Student: How does a minibinder grip a site that mixes greasy helical side chains with loops and charged groups? The target is acryloyl-CoA reductase electron transfer subunit gamma.

Target sequence: MRIYVCVKQVPDTSGKVAVNPDGTLNRASMAAIINPDDMSAIEQALKLKDETGCQVTALTMGPPPAEGMLREIIAMGADDGVLISAREFGGSDTFATSQIISAAIHKLGLSNEDMIFCGRQAIDGDTAQVGPQIAEKLSIPQVTYGAGIKKSGDLVLVKRMLEDGYMMIEVETPCLITCIQDKAVKPRYMTLNGIMECYSKPLLVLDYEALKDEPLIELDTIGLKGSPTNIFKSFTPPQKGVGVMLQGTDKEKVEDLVDKLMQKHVI

Starting binder: MEYRVTREEAEELFEKIAEEIAKANGDEELKELILELMMDKYDEVQDEGEAGLDELVREFAKEPRYSRFLLKAVREFLERNQ

Here is the predicted structure of the unmutated complex.
Amino acid sequence: MRIYVCVKQVPDTSGKVAVNPDGTLNRASMAAIINPDDMSAIEQALKLKDETGCQVTALTMGPPPAEGMLREIIAMGADDGVLISAREFGGSDTFATSQIISAAIHKLGLSNEDMIFCGRQAIDGDTAQVGPQIAEKLSIPQVTYGAGIKKSGDLVLVKRMLEDGYMMIEVETPCLITCIQDKAVKPRYMTLNGIMECYSKPLLVLDYEALKDEPLIELDTIGLKGSPTNIFKSFTPPQKGVGVMLQGTDKEKVEDLVDKLMQKHVI
Amino acid sequence: MEYRVTREEAEELFEKIAEEIAKANGDEELKELILELMMDKYDEVQDEGEAGLDELVREFAKEPRYSRFLLKAVREFLERNQ
Repeated sequence: MRIYVCVKQVPDTSGKVAVNPDGTLNRASMAAIINPDDMSAIEQALKLKDETGCQVTALTMGPPPAEGMLREIIAMGADDGVLISAREFGGSDTFATSQIISAAIHKLGLSNEDMIFCGRQAIDGDTAQVGPQIAEKLSIPQVTYGAGIKKSGDLVLVKRMLEDGYMMIEVETPCLITCIQDKAVKPRYMTLNGIMECYSKPLLVLDYEALKDEPLIELDTIGLKGSPTNIFKSFTPPQKGVGVMLQGTDKEKVEDLVDKLMQKHVI
Repeated sequence: MEYRVTREEAEELFEKIAEEIAKANGDEELKELILELMMDKYDEVQDEGEAGLDELVREFAKEPRYSRFLLKAVREFLERNQ
């Protein structure tokens, strides 16, 4: 069993790094960070690895420096990485990005027990629709707002978060889960051992030549020149927002506040 | 792996990280501020003039803004001190 975790590197939205009056690091313009919702997807995949011994593959589309992000995820416990990188892919919109990632996963293989995890939304304001479009292009079922994932054979139980609680959803593999942050699940971080070992783990680079013969790749529909202007989706979180979702335990409320502060780059 | 680092070794490591962060932000004054923050954490966790590198990694990896630079700098530090 393999879990593909689709991750995105996003720019830090602050213009500078400074020290807050309380001694913590102020939000700063650092070149790029792992998208916070993708951290939840990574943690869900790594928890399943701990429970099942599955392989976790981190996957991103970006320029060559994005390898560093994949090495960070490998240092957290992922088994390997895939970097989709070519000049032909530069400037791709959400539709073209999902097409290229789907082509890459199709080339790498998606067996009957495999899963794809994505974050729900990027903090840089990009649309949250790459995951759902991948599921559509690969013709697999999907679950959105996934916060807890268990697998038993070909069946997957997903805790799908709602404004006022959650529901449990059963889905068959192969499937795609759009993950969100759950206060009961804290993401893990790099360890020293992980840092020492991460460059001994496999990392595959897929360029245009590697993907050009995939059925989903059409040169006129990828990159900036080929990116269609589709209003693929307008999404608005339910009106009650995350605050209503904090009606759980006191611990869950505190953890949610910390995550919101990190998402807004305060700490 | 149980690496322990002196204050001087930690300062060398953190200066590299702080320099890379300052370059990424185009602000040389950030180097000293970040170095000071990192050395304050070292002084907080050290015991008898040494700190566990694993513990320092765990503390700084919690902050996404350090984690990218932490990986490269720690690996380079370990390679130089093999």

Tutor: It has to cover nonpolar surface without stranding polar groups. Every structure and outcome here is computed, not measured. Each candidate is built from and compared with the reference, the best design so far, and only an improvement is carried forward.

Student: Do the binder replacements K62M, E63R and V74Y help or harm binding?

Tutor: They harm it badly in the prediction. No reliable pose remains. The charge reversal sacrifices a salt bridge to target R27, and tyrosine may crowd target I195, where valine fits.

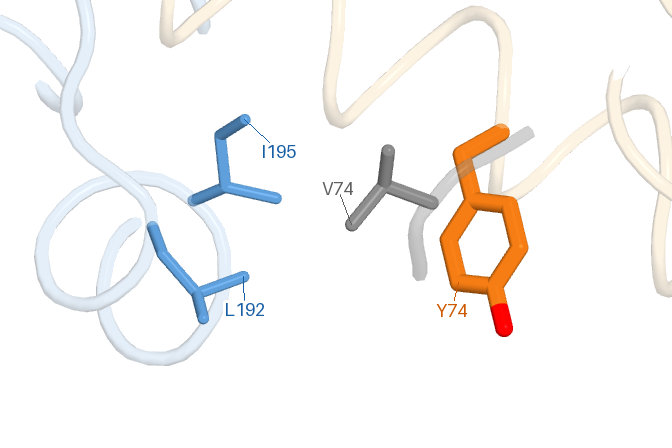
V74Y overlaid on the reference pose near target L192 and I195, with the old side chain gray, the new orange and target residues blue. The close-ups each come from a single predicted structure, whose polar contacts are dashed; only those that persist from model to model count as bonds in the text.

Student: How do L30R, Y66L and L70Y alter the interaction?

Tutor: The modelled interaction is greatly diminished, and placement becomes uncertain. In the reference, binder L30 and Y66 meet target V17 and L25, greasy partners that may suit neither a charge nor a smaller side chain.

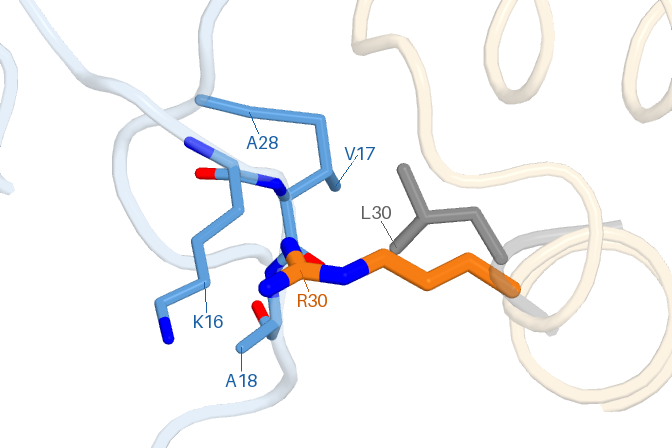
L30R overlaid on the reference pose near target V17 and A18.

Student: Is binding better or worse with M1I, E63G and S67L?

Tutor: Far worse in the prediction, which cannot settle on a pose. Glycine cannot bridge to target R27, and isoleucine may fit target M196 less well than methionine does, but neither effect is isolated.

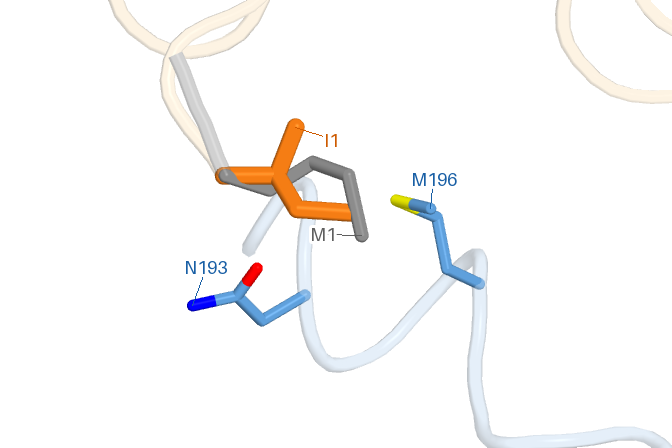
M1I overlaid on the reference pose near target N193 and M196.

Student: If we make L37D, D54M and R75I, do we lose affinity?

Tutor: Yes, predicted affinity falls sharply. Binder D37 gains a salt bridge to target R27 and binder M54 packs more widely, but I75 cannot keep arginine's hydrogen bonds to the backbone of target I195 and M196. The binder shifts, and its L53 leaves target L192.

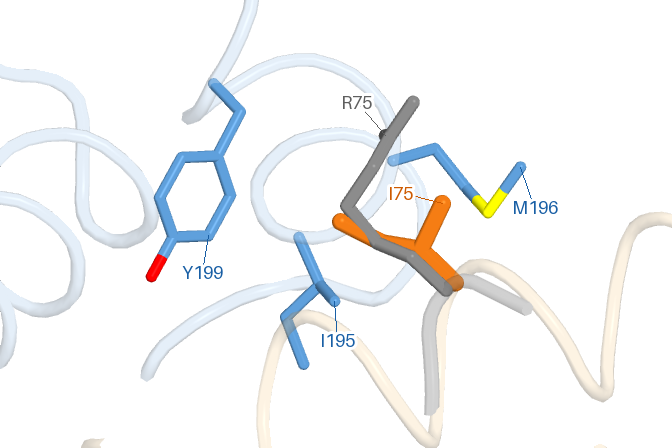
R75I in the new pose beside target I195, M196 and Y199.

Student: Would A61I, E63L and L70P make the binder better?

Tutor: Probably not; it looks far worse, with no dependable pose in the model. Leucine removes the charge facing target R27, and proline likely disrupts binder helix 4.

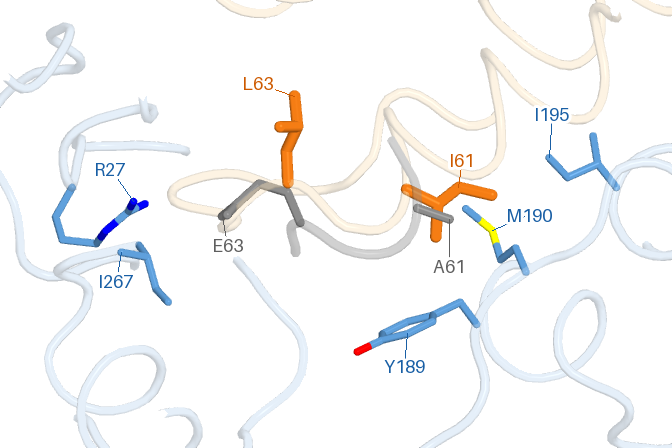
A61I and E63L overlaid on the reference pose near target R27, Y189 and M190.

Student: Do Y3V, L37D and R75H help or harm?

Tutor: They are predicted to help, giving a new reference. Binder V3 settles against target L192, D37 trades target V19 and G23 for L25 and a salt bridge with R27, and binder H75 lies against target I195, M196 and Y199. L37D also appears in an earlier losing candidate, so context seems to matter.

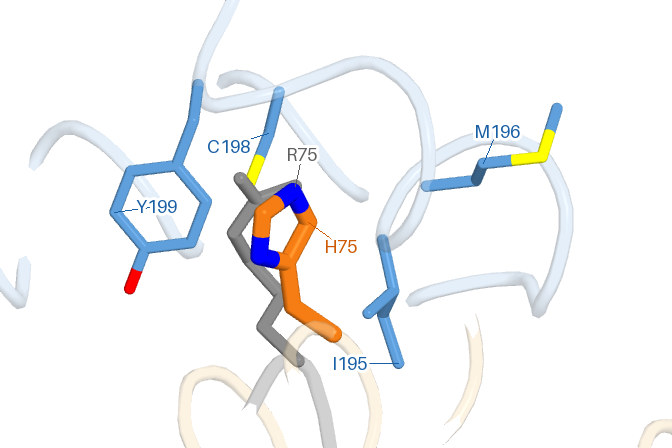
R75H beside target I195, M196 and Y199.

Student: What do A61K, L71M and L78V do to the interaction?

Tutor: It is greatly diminished in the model. Methionine loses leucine's contacts with target C198 and Y199, and the shorter valine no longer reaches target L192. Being hydrophobic is apparently not enough.

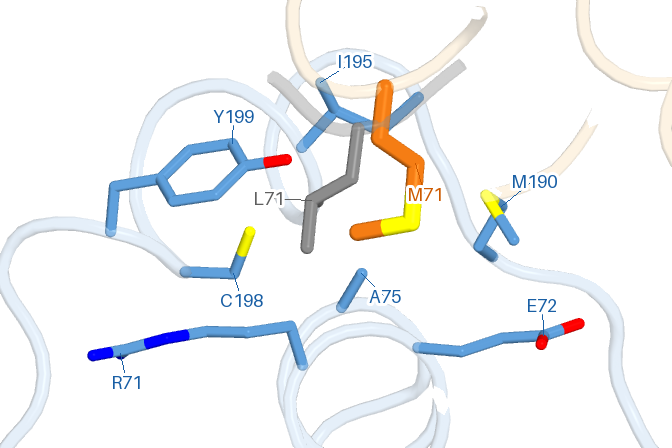
L71M among target M190, I195, C198 and Y199.

Student: Is binding better or worse with I34M, V57P and A61P?

Tutor: Far worse in the prediction, with no trustworthy pose. Two prolines probably break binder helix 3, which holds V57 against target I195.

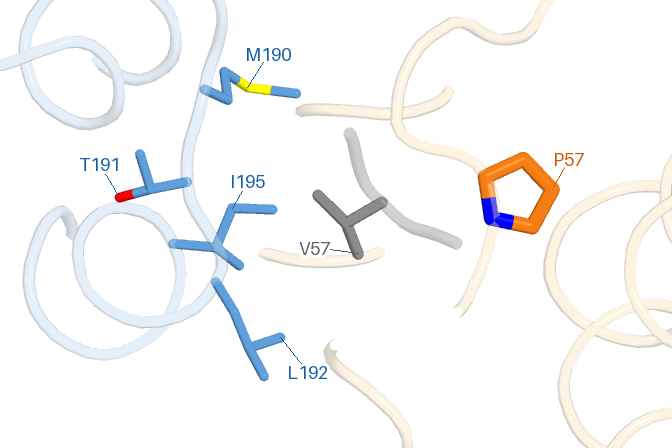
V57P overlaid on the reference pose near target L192 and I195.

Student: If we make A24F, L71F and H75R, do we lose affinity?

Tutor: Yes, expected affinity drops steeply. Binder F24 reaches target S14 through K16, but F71 loses target C198, and R75 keeps only target Y199. Binder S67 also loses its hydrogen bond to target E72. The added contacts seem not to compensate.

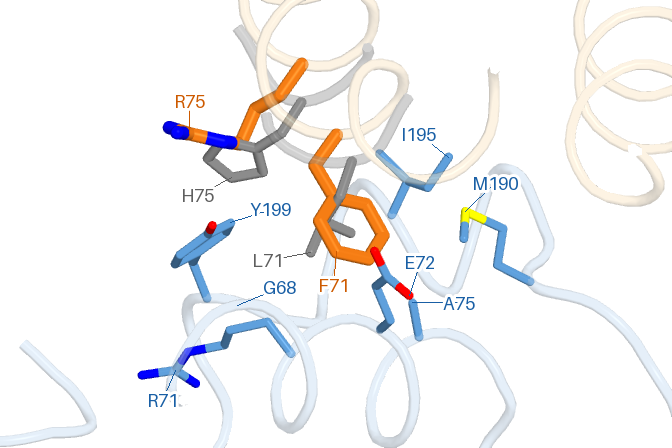
L71F and H75R near target R71, E72, I195 and Y199.

Student: Would L33D, L53F and D54N improve the binder?

Tutor: Probably not; it looks worse in the model. Binder positions 53 and 54 still touch target L192, but aspartate at 33 abandons leucine's nonpolar partners, target V19 and L25. The pose shifts, and binder N25 and L30 let go of target V17.

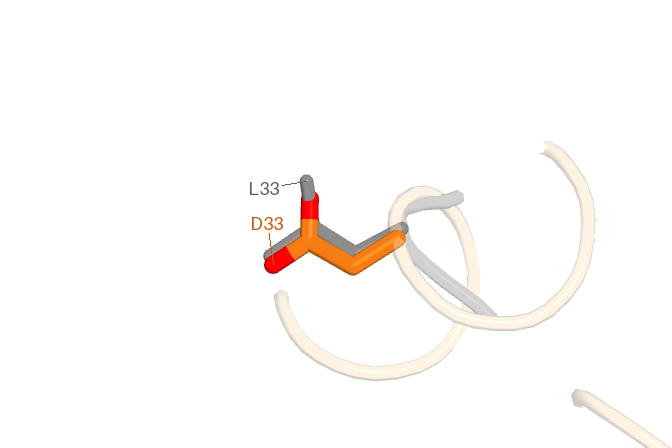
L33D, with the old binder overlaid on the new pose.

Student: Do D54I, R68F and L71P help or harm?

Tutor: The predicted harm is severe, leaving no credible pose. Phenylalanine cannot keep the salt bridge to target D12, and proline replaces a well-packed leucine while probably distorting its helix.

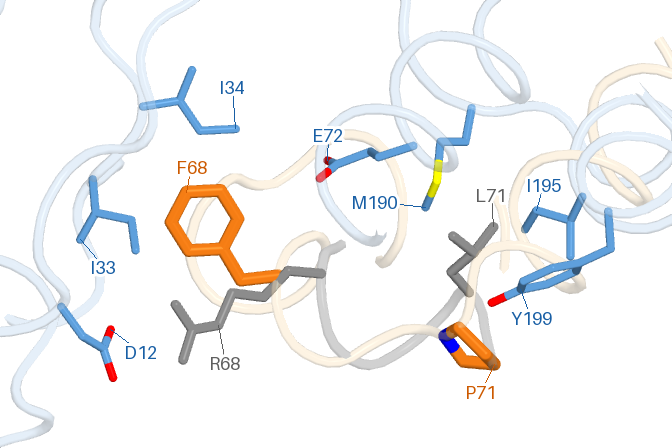
L71P and R68F overlaid on the reference pose near target D12, E72 and I195.

Student: How do A61S, R65S and K72E alter the interaction?

Tutor: The computed interaction is enhanced, and this becomes the reference. Binder S61 now rests on target Y189, while S65 keeps target M30 and binder E72 only grazes target Y199. These modest changes don't clearly explain the gain.

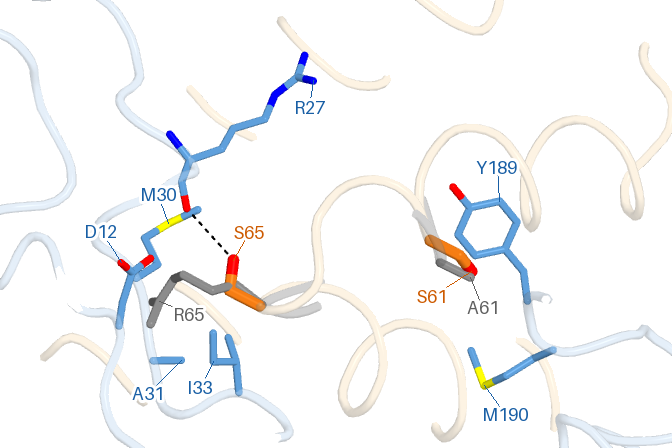
R65S and A61S near target M30, Y189 and M190.

Student: Is binding better or worse with L33F, P64S and E72R?

Tutor: Neither; predicted binding is about equal, so the reference stays. Binder F33 covers target V19, G23 and L25, binder S64 hydrogen-bonds to target A32's backbone, and binder R72 meets target Y199. Extra contacts need not bring improvement.

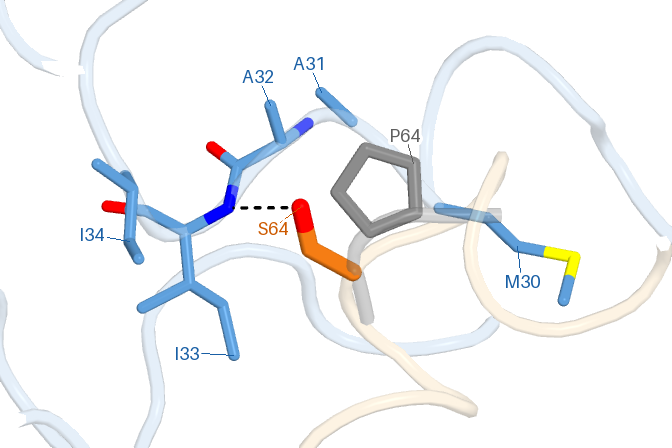
P64S beside target A32 and I33.

Student: If we make R68A, L71Q and L78M, do we lose affinity?

Tutor: Yes, modelled affinity falls heavily. Binder Q71 hydrogen-bonds to target G68's backbone but gives up target M190, C198 and Y199, suggesting that an amide suits this greasy patch poorly. Binder position 68 also loses its backbone hydrogen bond to target E72.

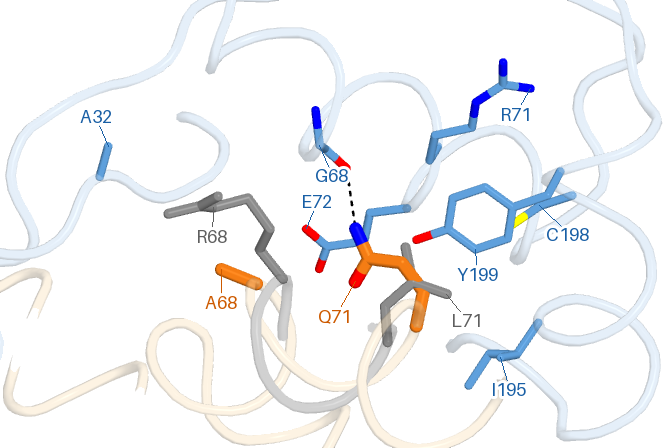
L71Q and R68A near target G68, E72, C198 and Y199.

Student: Would D54I, K62F and Y66L make the binder better?

Tutor: Probably not; the prediction looks much worse. The original residues touch target L192, Y189 and M30 respectively, but without a reliable new pose the cause is unclear.

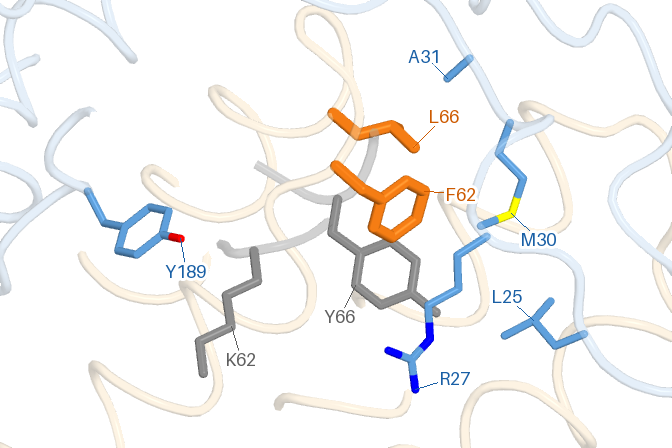
K62F and Y66L overlaid on the reference pose near target M30 and Y189.

Student: Do L33Y, D54Q and S67N help or harm?

Tutor: They help in the prediction and are kept. Binder Q54 adds hydrogen bonds to the backbone of target M190 and L192, plausibly through its longer reach and amide group. Binder Y33 packs against target V19 and G23, and N67 against target M190, where their predecessors only brush past.

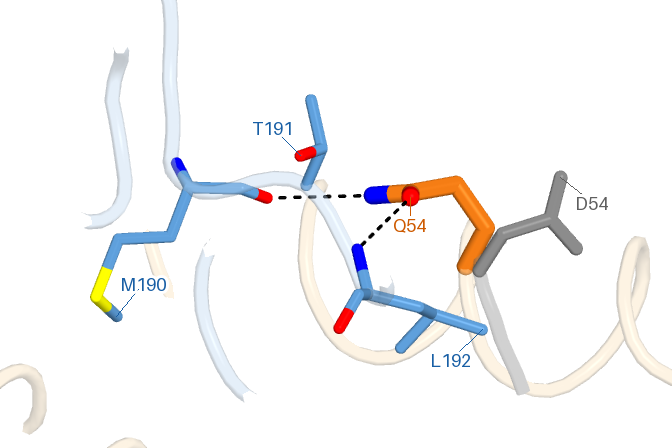
D54Q beside target M190, T191 and L192.

Student: How do Q54D, R58E and L71I alter the interaction?

Tutor: It is diminished in the model. Glutamine's hydrogen bonds to the target backbone vanish, binder E58 leaves target Y189, and I71 misses target C198 as the pose shifts.

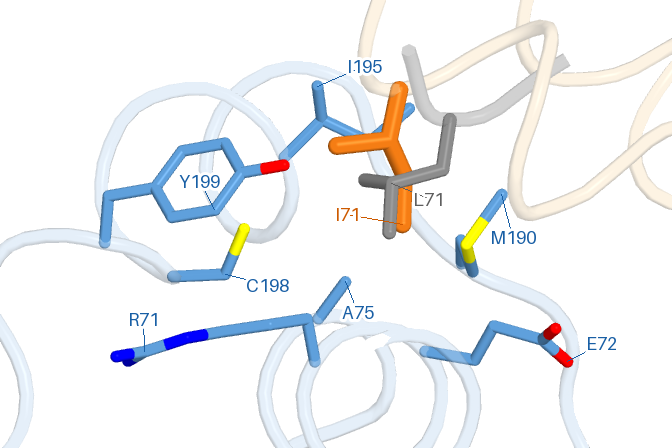
L71I among target M190, I195, C198 and Y199.

Student: Which design is best overall, and what does this target want?

Tutor: The best carries Y3V, L33Y, L37D, D54Q, A61S, R65S, S67N, K72E and R75H. It is predicted to be far better than the start, with a confidently modelled interface.

Final binder: MEVRVTREEAEELFEKIAEEIAKANGDEELKEYILEDMMDKYDEVQDEGEAGLQELVREFSKEPSYNRFLLEAVHEFLERNQ

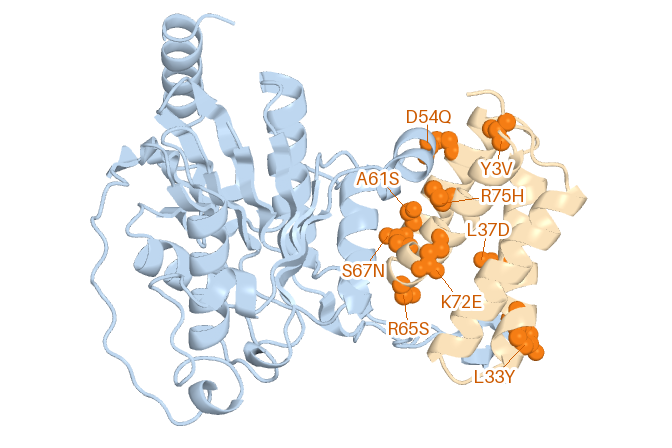
The final complex, target pale blue and binder pale orange, with side chains that differ from the start as orange spheres.

Tutor: The replacements here always come in groups, so individual preferences are inferences. The predictions favor leucine at binder position 71 against target M190, I195, C198 and Y199, supported by binder V74, H75 and L78. They favor glutamine at binder position 54 to hydrogen-bond to the target's backbone, and binder L30 and Y33 to cover target V17 and V19. They disfavor new prolines in binder helices 3 and 4, arginine at 30, aspartate at 33, and every tested candidate that replaces binder L71.